# Mutating a nanobody against an iron-only hydrogenase system regulator

The target is the iron-only hydrogenase system regulator from an unclassified Anaerotignum.

Target sequence, possibly a single domain of the protein: MSQAAIISVILKNPQESQSAFNAIVSEYHSTIQGRMGIPYKKGTIALISLIIVAQIDTINEFVGKVRNIENVVVNANIAEDNIN

Starting nanobody, numbered sequentially along the chain: QVQLQESGGGLVMTGGSLRLSCAVSGRIDNRFAVAWFRQAPGKEREFVSGMIWSDGTTYSADSVKDRFTISRDKTKNTVYLQMNSLKPEDTAVYYCAATLFAYGEQSFHPFFIDYWGQGTQVTVSS

A model of the two together, with the target as the first chain:
């Protein structure tokens, strides 16, 4: 059963990590509904939001891959857990 | 998966014109956008012009907006950059780029580009 998640990502060094992050986004393209973001502090940081709809194992896989990138903060909020 | 194939680069005289092409293959939906970037020797890659695929909305850097026009042929899934009134300062490698999740002009920041082409050299001589 597919679930929806709002995922927040902070790239603390986007010059080094954005290509790896974007490759993961591309790998999960079919499950991602949107990605929005801004460069922050003149591009020294990137702030990113994503919506993903997938099986929970796929969401956890995505988050795990993103978390393995150096200088990245990632958090997920599963919509079904929060709408009771 | 998206693949981008650039063509049309070359040598051209100051004041001349050149048209670059970018063939897009793979999935294209209403969130897709394509842009052109360029990189001159010793400089950072910079945005030139971009287009939201679904509605044709365009954005161009101020330095080129009067001379360069981005367009598309939806039947061939091809994006063009028409470059007129070329100057030596336009000499660069030009890259086709794509973002999967366009939401406005900020979508063309390099941080949010998902695919890059290999680049095509444009040289503008005196």
């Amino acid at each position: 059963m597919s679930q929806a998640a709002i995922i927040s990502v902070i790239l603390k060094n986007p010059q080094e990590s954005q290509s790896a992050f974007n490759a993961i986004v591309s790998e999960y393209h079919s499950t991602i509904q949107g990605r929005m973001g801004i460069p922050y502090k003149k591009g020294t940081i990137a702030l990113i939001s994503l919506i993903i709809v997938a099986q929970i194992d796929t969401i956890n896989e995505f988050v795990g891959k993103v978390r393995n990138i150096e200088n990245v903060v990632v958090n997920a909020n599963i919509a079904e857990d929060n709408i009771n | 998966q998206v693949q981008l194939q650039e063509s049309g680069g070359g040598l051209v005289m100051t004041g001349g014109s050149l048209r670059l092409s970018c063939a897009v293959s793979g999935r294209i939906d209403n969130r897709f956008a394509v842009a052109w970037f360029r990189q001159a020797p010793g400089k950072e890659r910079e945005f030139v012009s971009g287009m939201i695929w679904s509605d044709g909305t365009t954005y161009s850097a101020d330095s080129v907006k009067d001379r360069f026009t981005i367009s598309r042929d939806k039947t061939k899934n091809t994006v063009y950059l028409q470059m007129n009134s070329l100057k030596p300062e336009d000499t660069a490698v030009y890259y086709c780029a794509a973002t999967l999740f366009a939401y406005g002009e900020q979508s063309f920041h390099p941080f949010f580009i998902d695919y890059w082409g290999q680049g095509t050299q444009v040289t503008v001589s005196s």

All structures and binding effects described here are computed predictions, and none was measured experimentally.

## Trial 1

Mutating the nanobody's Gly104 to Asn, Gln106 to Trp, Pro110 to Glu and Phe111 to Leu, all in CDR3, gives a poorer predicted binder. Phe111 originally rests against target Pro14, Pro39, Gly43 and Ala46, a surface that leucine may cover less well. The variant cannot be placed reliably on the target, however, so any of the four could be responsible.

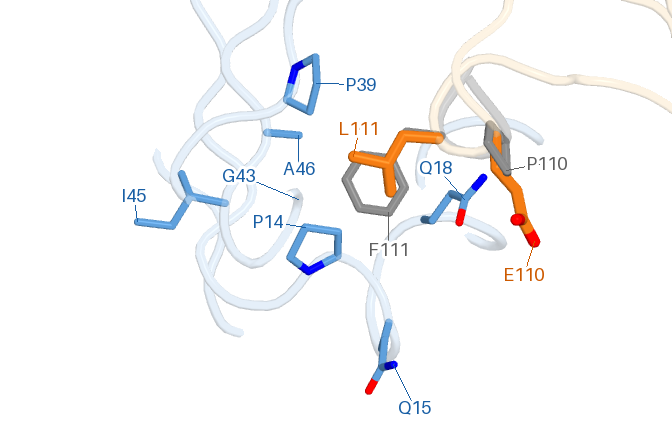
Phe111 to Leu and Pro110 to Glu near target Pro14, Gln18 and Pro39, with old side chains gray, new ones orange and target residues blue. Here and below, any dashes link polar atoms that lie close in one sampled model; only those that persist from model to model count as bonds in the text.

## Trial 2

Phe32 to Tyr, Thr99 to Ala, Tyr103 to Phe and Gln106 to Gly together make predicted binding much weaker. No dependable bound arrangement emerges. Alanine lacks the hydroxyl through which Thr99 hydrogen-bonds to target Arg35, and glycine may loosen CDR3, but these possible costs cannot be separated.

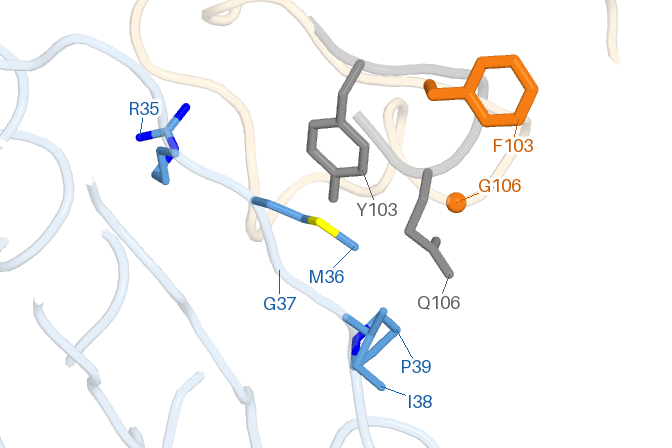
Tyr103 to Phe and Gln106 to Gly, overlaid on the earlier pose beside target residues Arg35 through Pro39.

## Trial 3

Tyr103 to Leu with Ile113 to Val is predicted to diminish binding sharply. In the starting design, Tyr103 lies against target Arg35 and Met36 and hydrogen-bonds to the Gly37 backbone. Ile113 bonds to target Asn22 through its main chain, which valine shares. That makes leucine the likelier cause, although the variant's placement is too uncertain to tell.

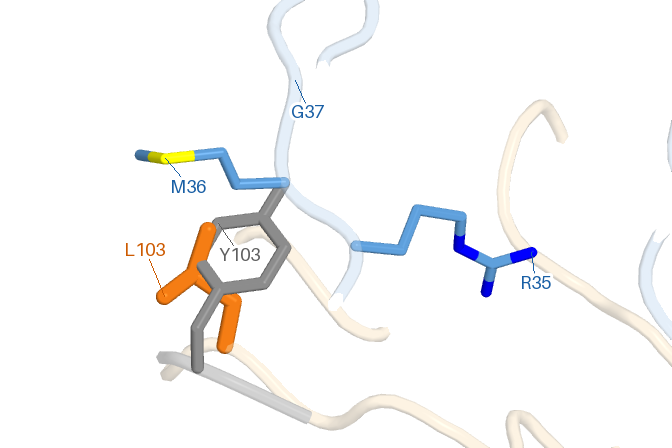
Tyr103 to Leu beside target Arg35, Met36 and Gly37.

## Trial 4

With Thr99 to Ala, Tyr103 to Leu, Gln106 to Gly and Phe111 to Leu, the nanobody is far less likely to bind, by the model. The set removes a hydroxyl directed at target Arg35 and two aromatic rings from the interface. No convincing complex forms, perhaps because CDR3 gives up so much surface at once.

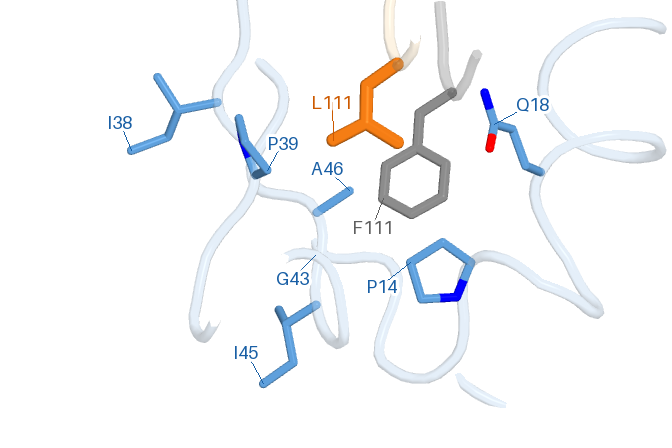
Phe111 to Leu near target Pro14, Pro39, Gly43 and Ala46.

## Trial 5

Changing Thr99 to Glu and Phe112 to Lys makes the modelled interaction much weaker. Phe112 normally covers Gly37, Ile38 and Ile48 on the target's strands, a nonpolar patch where burying a charged lysine should be costly. Glutamate could in principle pair with target Arg35, but there is no trustworthy pose to show it.

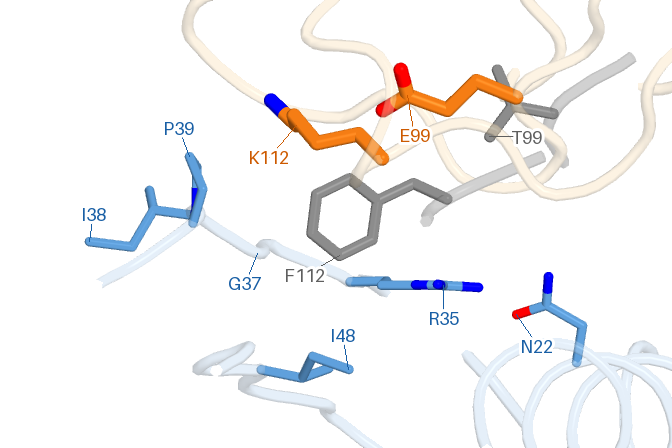
Phe112 to Lys and Thr99 to Glu with target Arg35, Ile38 and Ile48.

## Trial 6

Asp55 to Ser and Phe111 to Tyr yield a better predicted binder, which replaces the starting design as the current lead. The ring at 111 keeps its contacts with target Pro14, Pro39 and Gly43, trades Ala46 for Gln15 and Gln18, and gains a hydrogen bond to the Gly43 backbone. Position 55, in CDR2, makes no lasting contact before or after, so the added tyrosine hydroxyl is a plausible but unproven explanation.

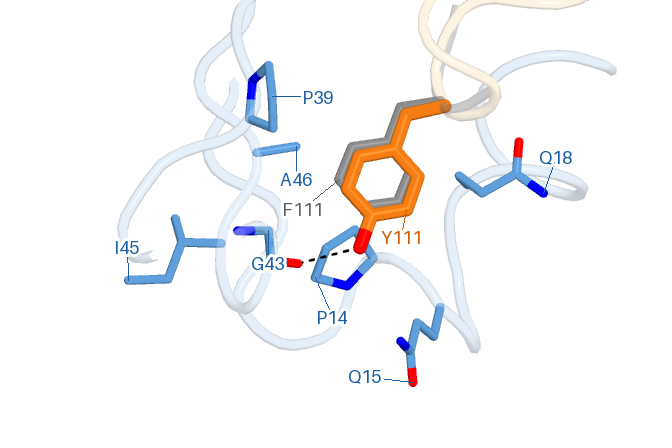
Phe111 to Tyr among target Pro14, Gln15, Gln18, Pro39 and Gly43.

## Trial 7

Introducing Thr99 to Asp and Tyr103 to Ser into the current lead makes predicted binding weaker. Aspartate turns the hydrogen bond with target Arg35 into a salt bridge, but the short serine loses the tyrosine's hold on that strand. Binder Leu100 also leaves target Ser26, and binder Phe101 leaves Gln33 and Gly34. The new charge pair apparently fails to offset the lost packing.

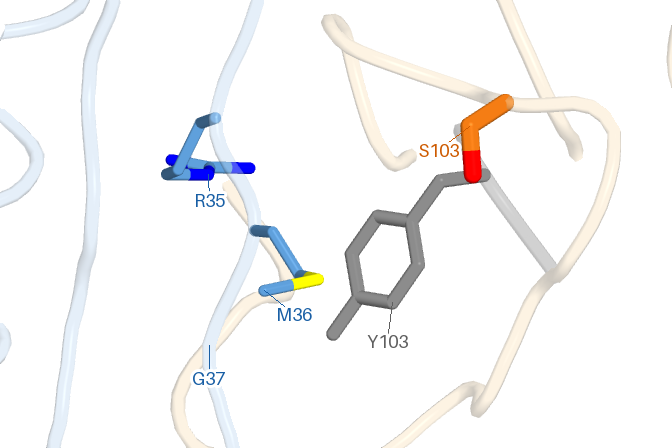
Tyr103 to Ser beside target Arg35, Met36 and Gly37.

## Trial 8

Pairing Thr99 to Asp with Gly104 to Asn produces a much poorer predicted binder. Thr99 is a partner of target Arg35, whereas Gly104 has no persistent contact. The model finds no reliable fit for the variant, so the contacts leave the size of this drop unexplained.

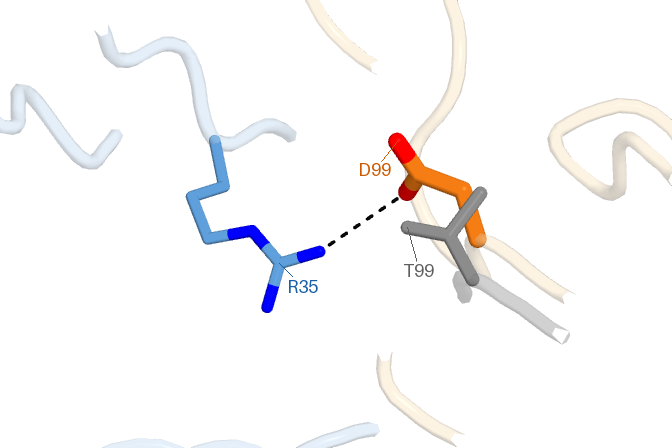
Thr99 to Asp next to target Arg35.

## Trial 9

Tyr111 to Glu and Phe112 to Ala are predicted to diminish binding greatly. In the current lead, these neighbouring rings cover target Pro14, Ile38, Pro39 and Ile48. A carboxylate and a methyl group are poor substitutes on such a nonpolar surface, which may be why no well-defined complex appears.

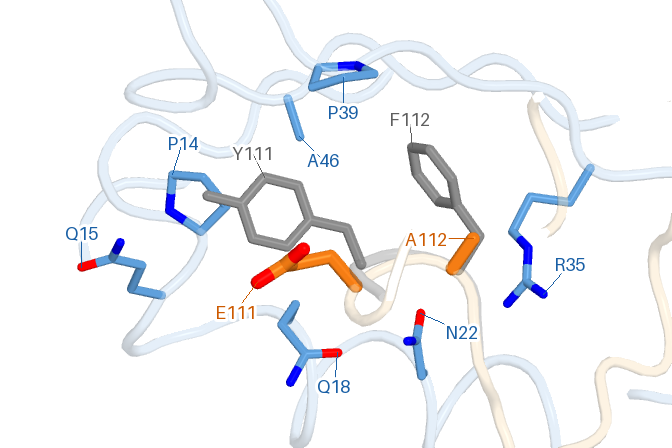
Tyr111 to Glu and Phe112 to Ala, superimposed on the earlier pose near target Pro14, Arg35 and Pro39.

## Trial 10

With Ala33 to Gly, Ile52 to Ser, Tyr103 to Ser and Gly104 to Asn, the modelled interaction gets stronger, and all four join the current lead. Positions 33 and 52 have no stable target contact in either form. Ser103 only grazes target Arg35 and Met36, and Asn104 brushes Met36. Elsewhere, binder Arg31 gains a hydrogen bond to target His29, while binder Phe101 loses contact with Gln33. Tyr103 is evidently dispensable in this setting, and the gain may come indirectly from how the loops settle.

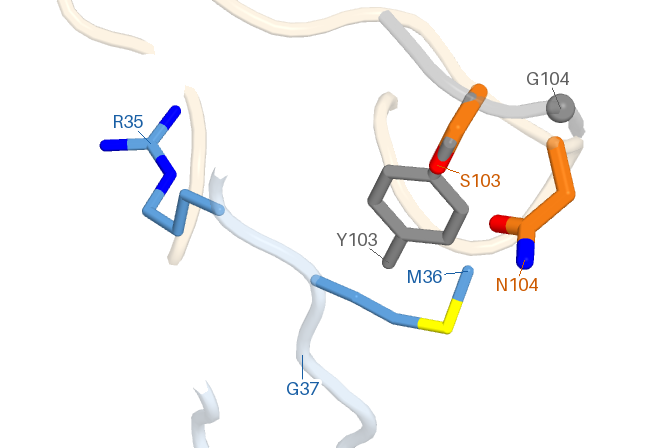
Tyr103 to Ser and Gly104 to Asn beside target Arg35, Met36 and Gly37.

## Trial 11

Asn30 to Asp plus Thr99 to Asp leaves the nanobody far less likely to bind, by the model. Asp99 forms its salt bridge with target Arg35, and binder Phe112 picks up Ala46, but binder Arg31 loses His29 and Gln106 loses its packing against Ile38. Residue 30 has no regular target partner, though a negative charge there might disturb the adjacent Arg31.

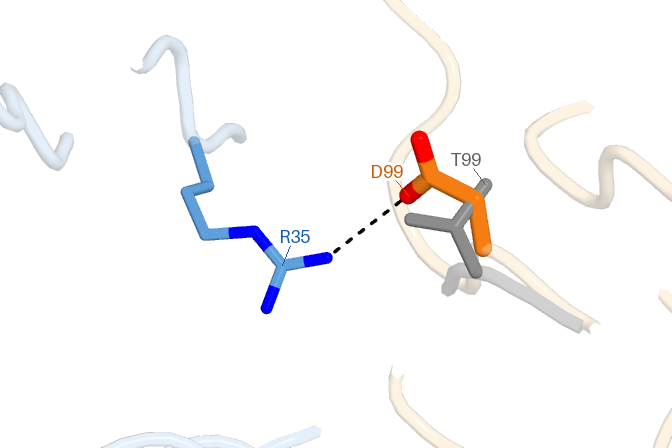
Thr99 to Asp shown with target Arg35.

## Trial 12

Thr99 to Asp with Glu105 to Pro leaves predicted binding about the same, so the current lead stands. Asp99 again pairs with target Arg35, and binder Ser103 now rests against that arginine and hydrogen-bonds to it. Pro105 reaches target Ile38, which the glutamate did not, while binder Gln106 lets go of it. The richer network around Arg35 brings no net gain.

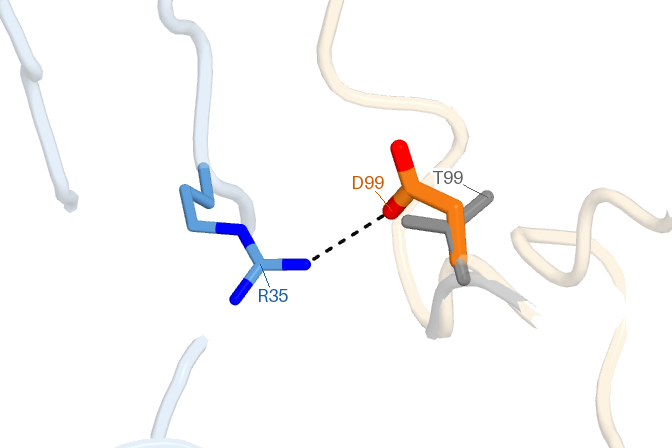
Target Arg35 and the binder mutation Thr99 to Asp.

## Trial 13

Mutating Thr99 to Phe and Leu100 to Tyr makes predicted binding far weaker. Phenylalanine cannot supply threonine's hydrogen bond and hardly meets target Arg35, while Tyr100 simply keeps leucine's contacts with target Ser26 and His29. Binder Phe101 regains Gln33, but Arg31 loses its bond to His29. The extra bulk seems a poor exchange for those polar contacts.

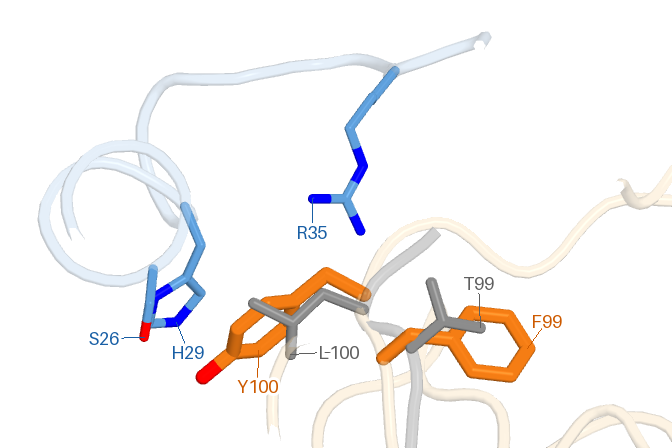
Leu100 to Tyr and Thr99 to Phe with target Ser26, His29 and Arg35.

## Trial 14

Thr99 to Asp combined with Ala102 to Leu gives a much poorer predicted binder. The salt bridge to target Arg35 appears again, and neither residue at 102 holds onto the target. Meanwhile, binder Phe101 slips off target Gly34 and binder Gln106 off Ile38, suggesting that CDR3 sits less snugly.

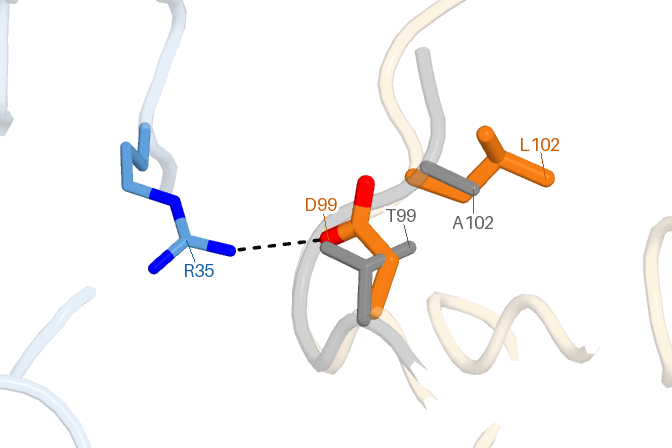
Thr99 to Asp and Ala102 to Leu with target Arg35.

## Trial 15

Phe32 to Leu and Ala102 to Leu are predicted to boost binding, and both enter the current lead. Neither position engages the target steadily, before or after. The new packing is elsewhere: binder Arg27 on target His29, Phe101 on Gln33, and Phe112 on Ala46. The leucines may help seat CDR1 and CDR3. Since Leu102 is also present in trial 14, it does not guarantee a gain.

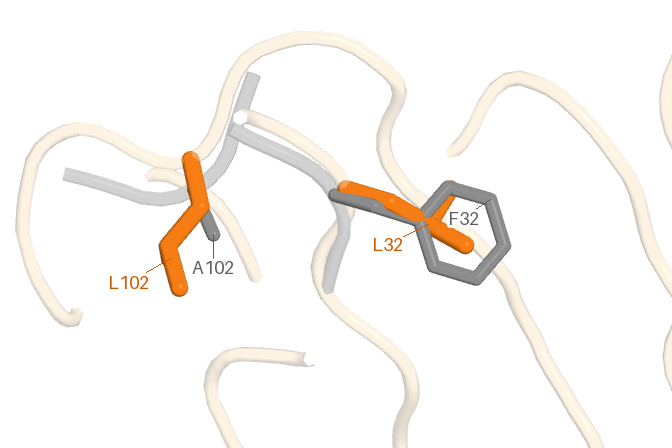
Phe32 to Leu and Ala102 to Leu, with no target residue near enough to draw.

## Trial 16

After Tyr111 to Asn and Ile113 to Leu, the modelled interaction gets much weaker. The variant has no clear bound position. Asparagine is probably too small and polar to replace a ring spanning target Pro14, Gln15, Pro39 and Gly43. Leucine could keep the main-chain bond to target Asn22, though its different shape may also matter.

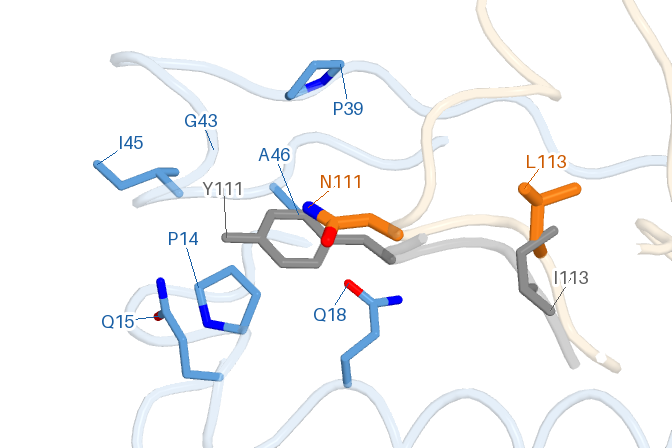
Tyr111 to Asn and Ile113 to Leu with target Pro14, Gln15, Pro39 and Gly43.

## Trial 17

Thr99 to Val, Ser103 to Phe, Pro110 to Glu and Tyr111 to Ala make binding far less likely, by the model. Valine resembles threonine but offers target Arg35 no hydroxyl, and alanine removes the ring lying against target Pro14 and Pro39. Ser103 and Pro110 have only glancing contacts to lose. Without a credible pose, the individual effects stay unresolved.

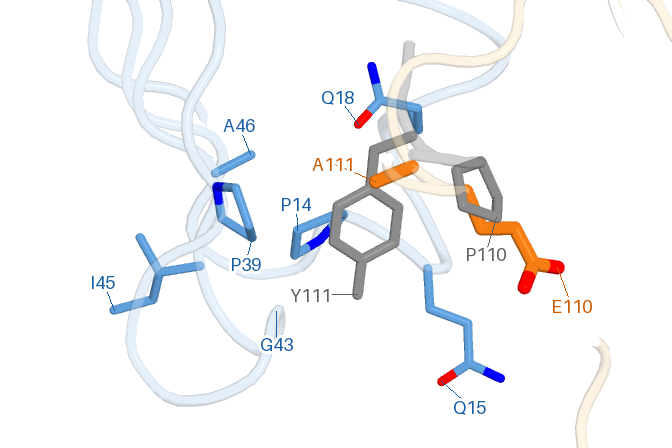
Tyr111 to Ala and Pro110 to Glu near target Pro14, Gln18 and Pro39.

## Trial 18

The combination of Arg31 to Met, Asn104 to Lys, Phe112 to Gly and Asp114 to Gly is predicted to diminish binding severely. In the current lead, Arg31 bonds to target His29 and the backbone of Ile32 and Gln33, Phe112 covers the patch around Ile38, and Asp114 forms a salt bridge with Arg35. Removing all these side chains plausibly explains why the model cannot settle on a complex.

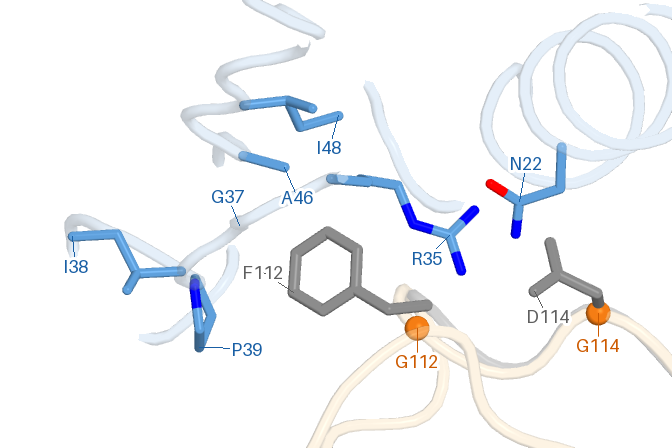
Phe112 to Gly and Asp114 to Gly, placed on the earlier pose with target Arg35, Ile38 and Ile48.

## Trial 19

Gln106 to Asp with Tyr111 to Phe makes predicted binding weaker, and neither mutation is kept. Residue 106 shifts from target Ile38 to Pro39. Phenylalanine preserves the ring's packing and adds target Gln18, but loses the hydrogen bond to the Gly43 backbone. Like trial 6, this suggests a useful hydroxyl, although a second mutation again clouds the comparison.

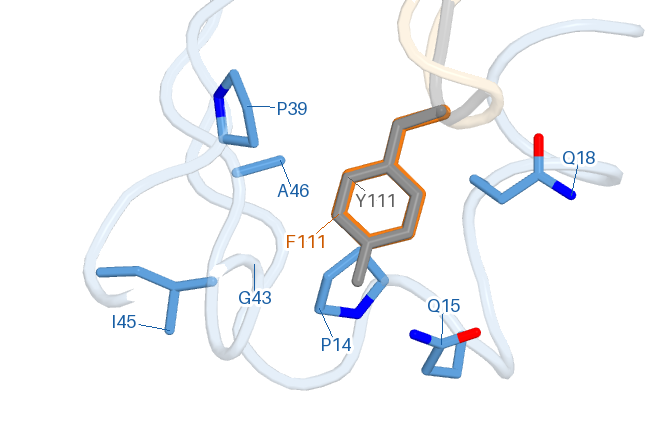
Tyr111 to Phe among target Pro14, Gln15, Gln18, Pro39 and Gly43.

## The final design and what the target wants

The best design overall comes from trial 15: QVQLQESGGGLVMTGGSLRLSCAVSGRIDNRLGVAWFRQAPGKEREFVSGMSWSSGTTYSADSVKDRFTISRDKTKNTVYLQMNSLKPEDTAVYYCAATLFLSNEQSFHPYFIDYWGQGTQVTVSS

It carries Phe32 to Leu, Ala33 to Gly, Ile52 to Ser, Asp55 to Ser, Ala102 to Leu, Tyr103 to Ser, Gly104 to Asn and Phe111 to Tyr. It is a far better predicted binder than the starting nanobody, and its interface is modelled with confidence.

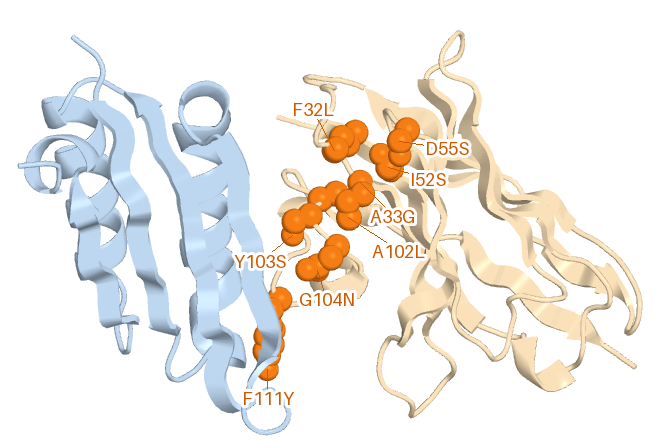
The whole final complex, with the target pale blue, the binder pale orange and side chains that differ from the start as orange spheres.

The predictions favor an interface carried mainly by CDR3 aromatics. Binder Phe101 lies across target Val25, His29 and Ile32 through Arg35, while Phe112 covers Gly37, Ile38, Ala46 and Ile48. At 111, tyrosine appears best suited, combining packing on target Pro14 and Pro39 with a hydrogen bond to the Gly43 backbone.

Around these rings, the favored design places polar partners. Binder Thr99 and Asp114 hold target Arg35, Tyr115 bonds to Ser26, and the main chain at 111 and 113 bonds to Asn22. From CDR1, Arg27, Asp29 and Arg31 converge on target His29. Mutations with little direct contact are also worth exploring, since they feature in every predicted improvement.

The predictions argue against small, aliphatic or charged replacements at 111, and small or charged ones at 112, though all were tested alongside other mutations. They also favor keeping threonine at 99: no variant that replaces it improves predicted binding, even when aspartate adds a salt bridge.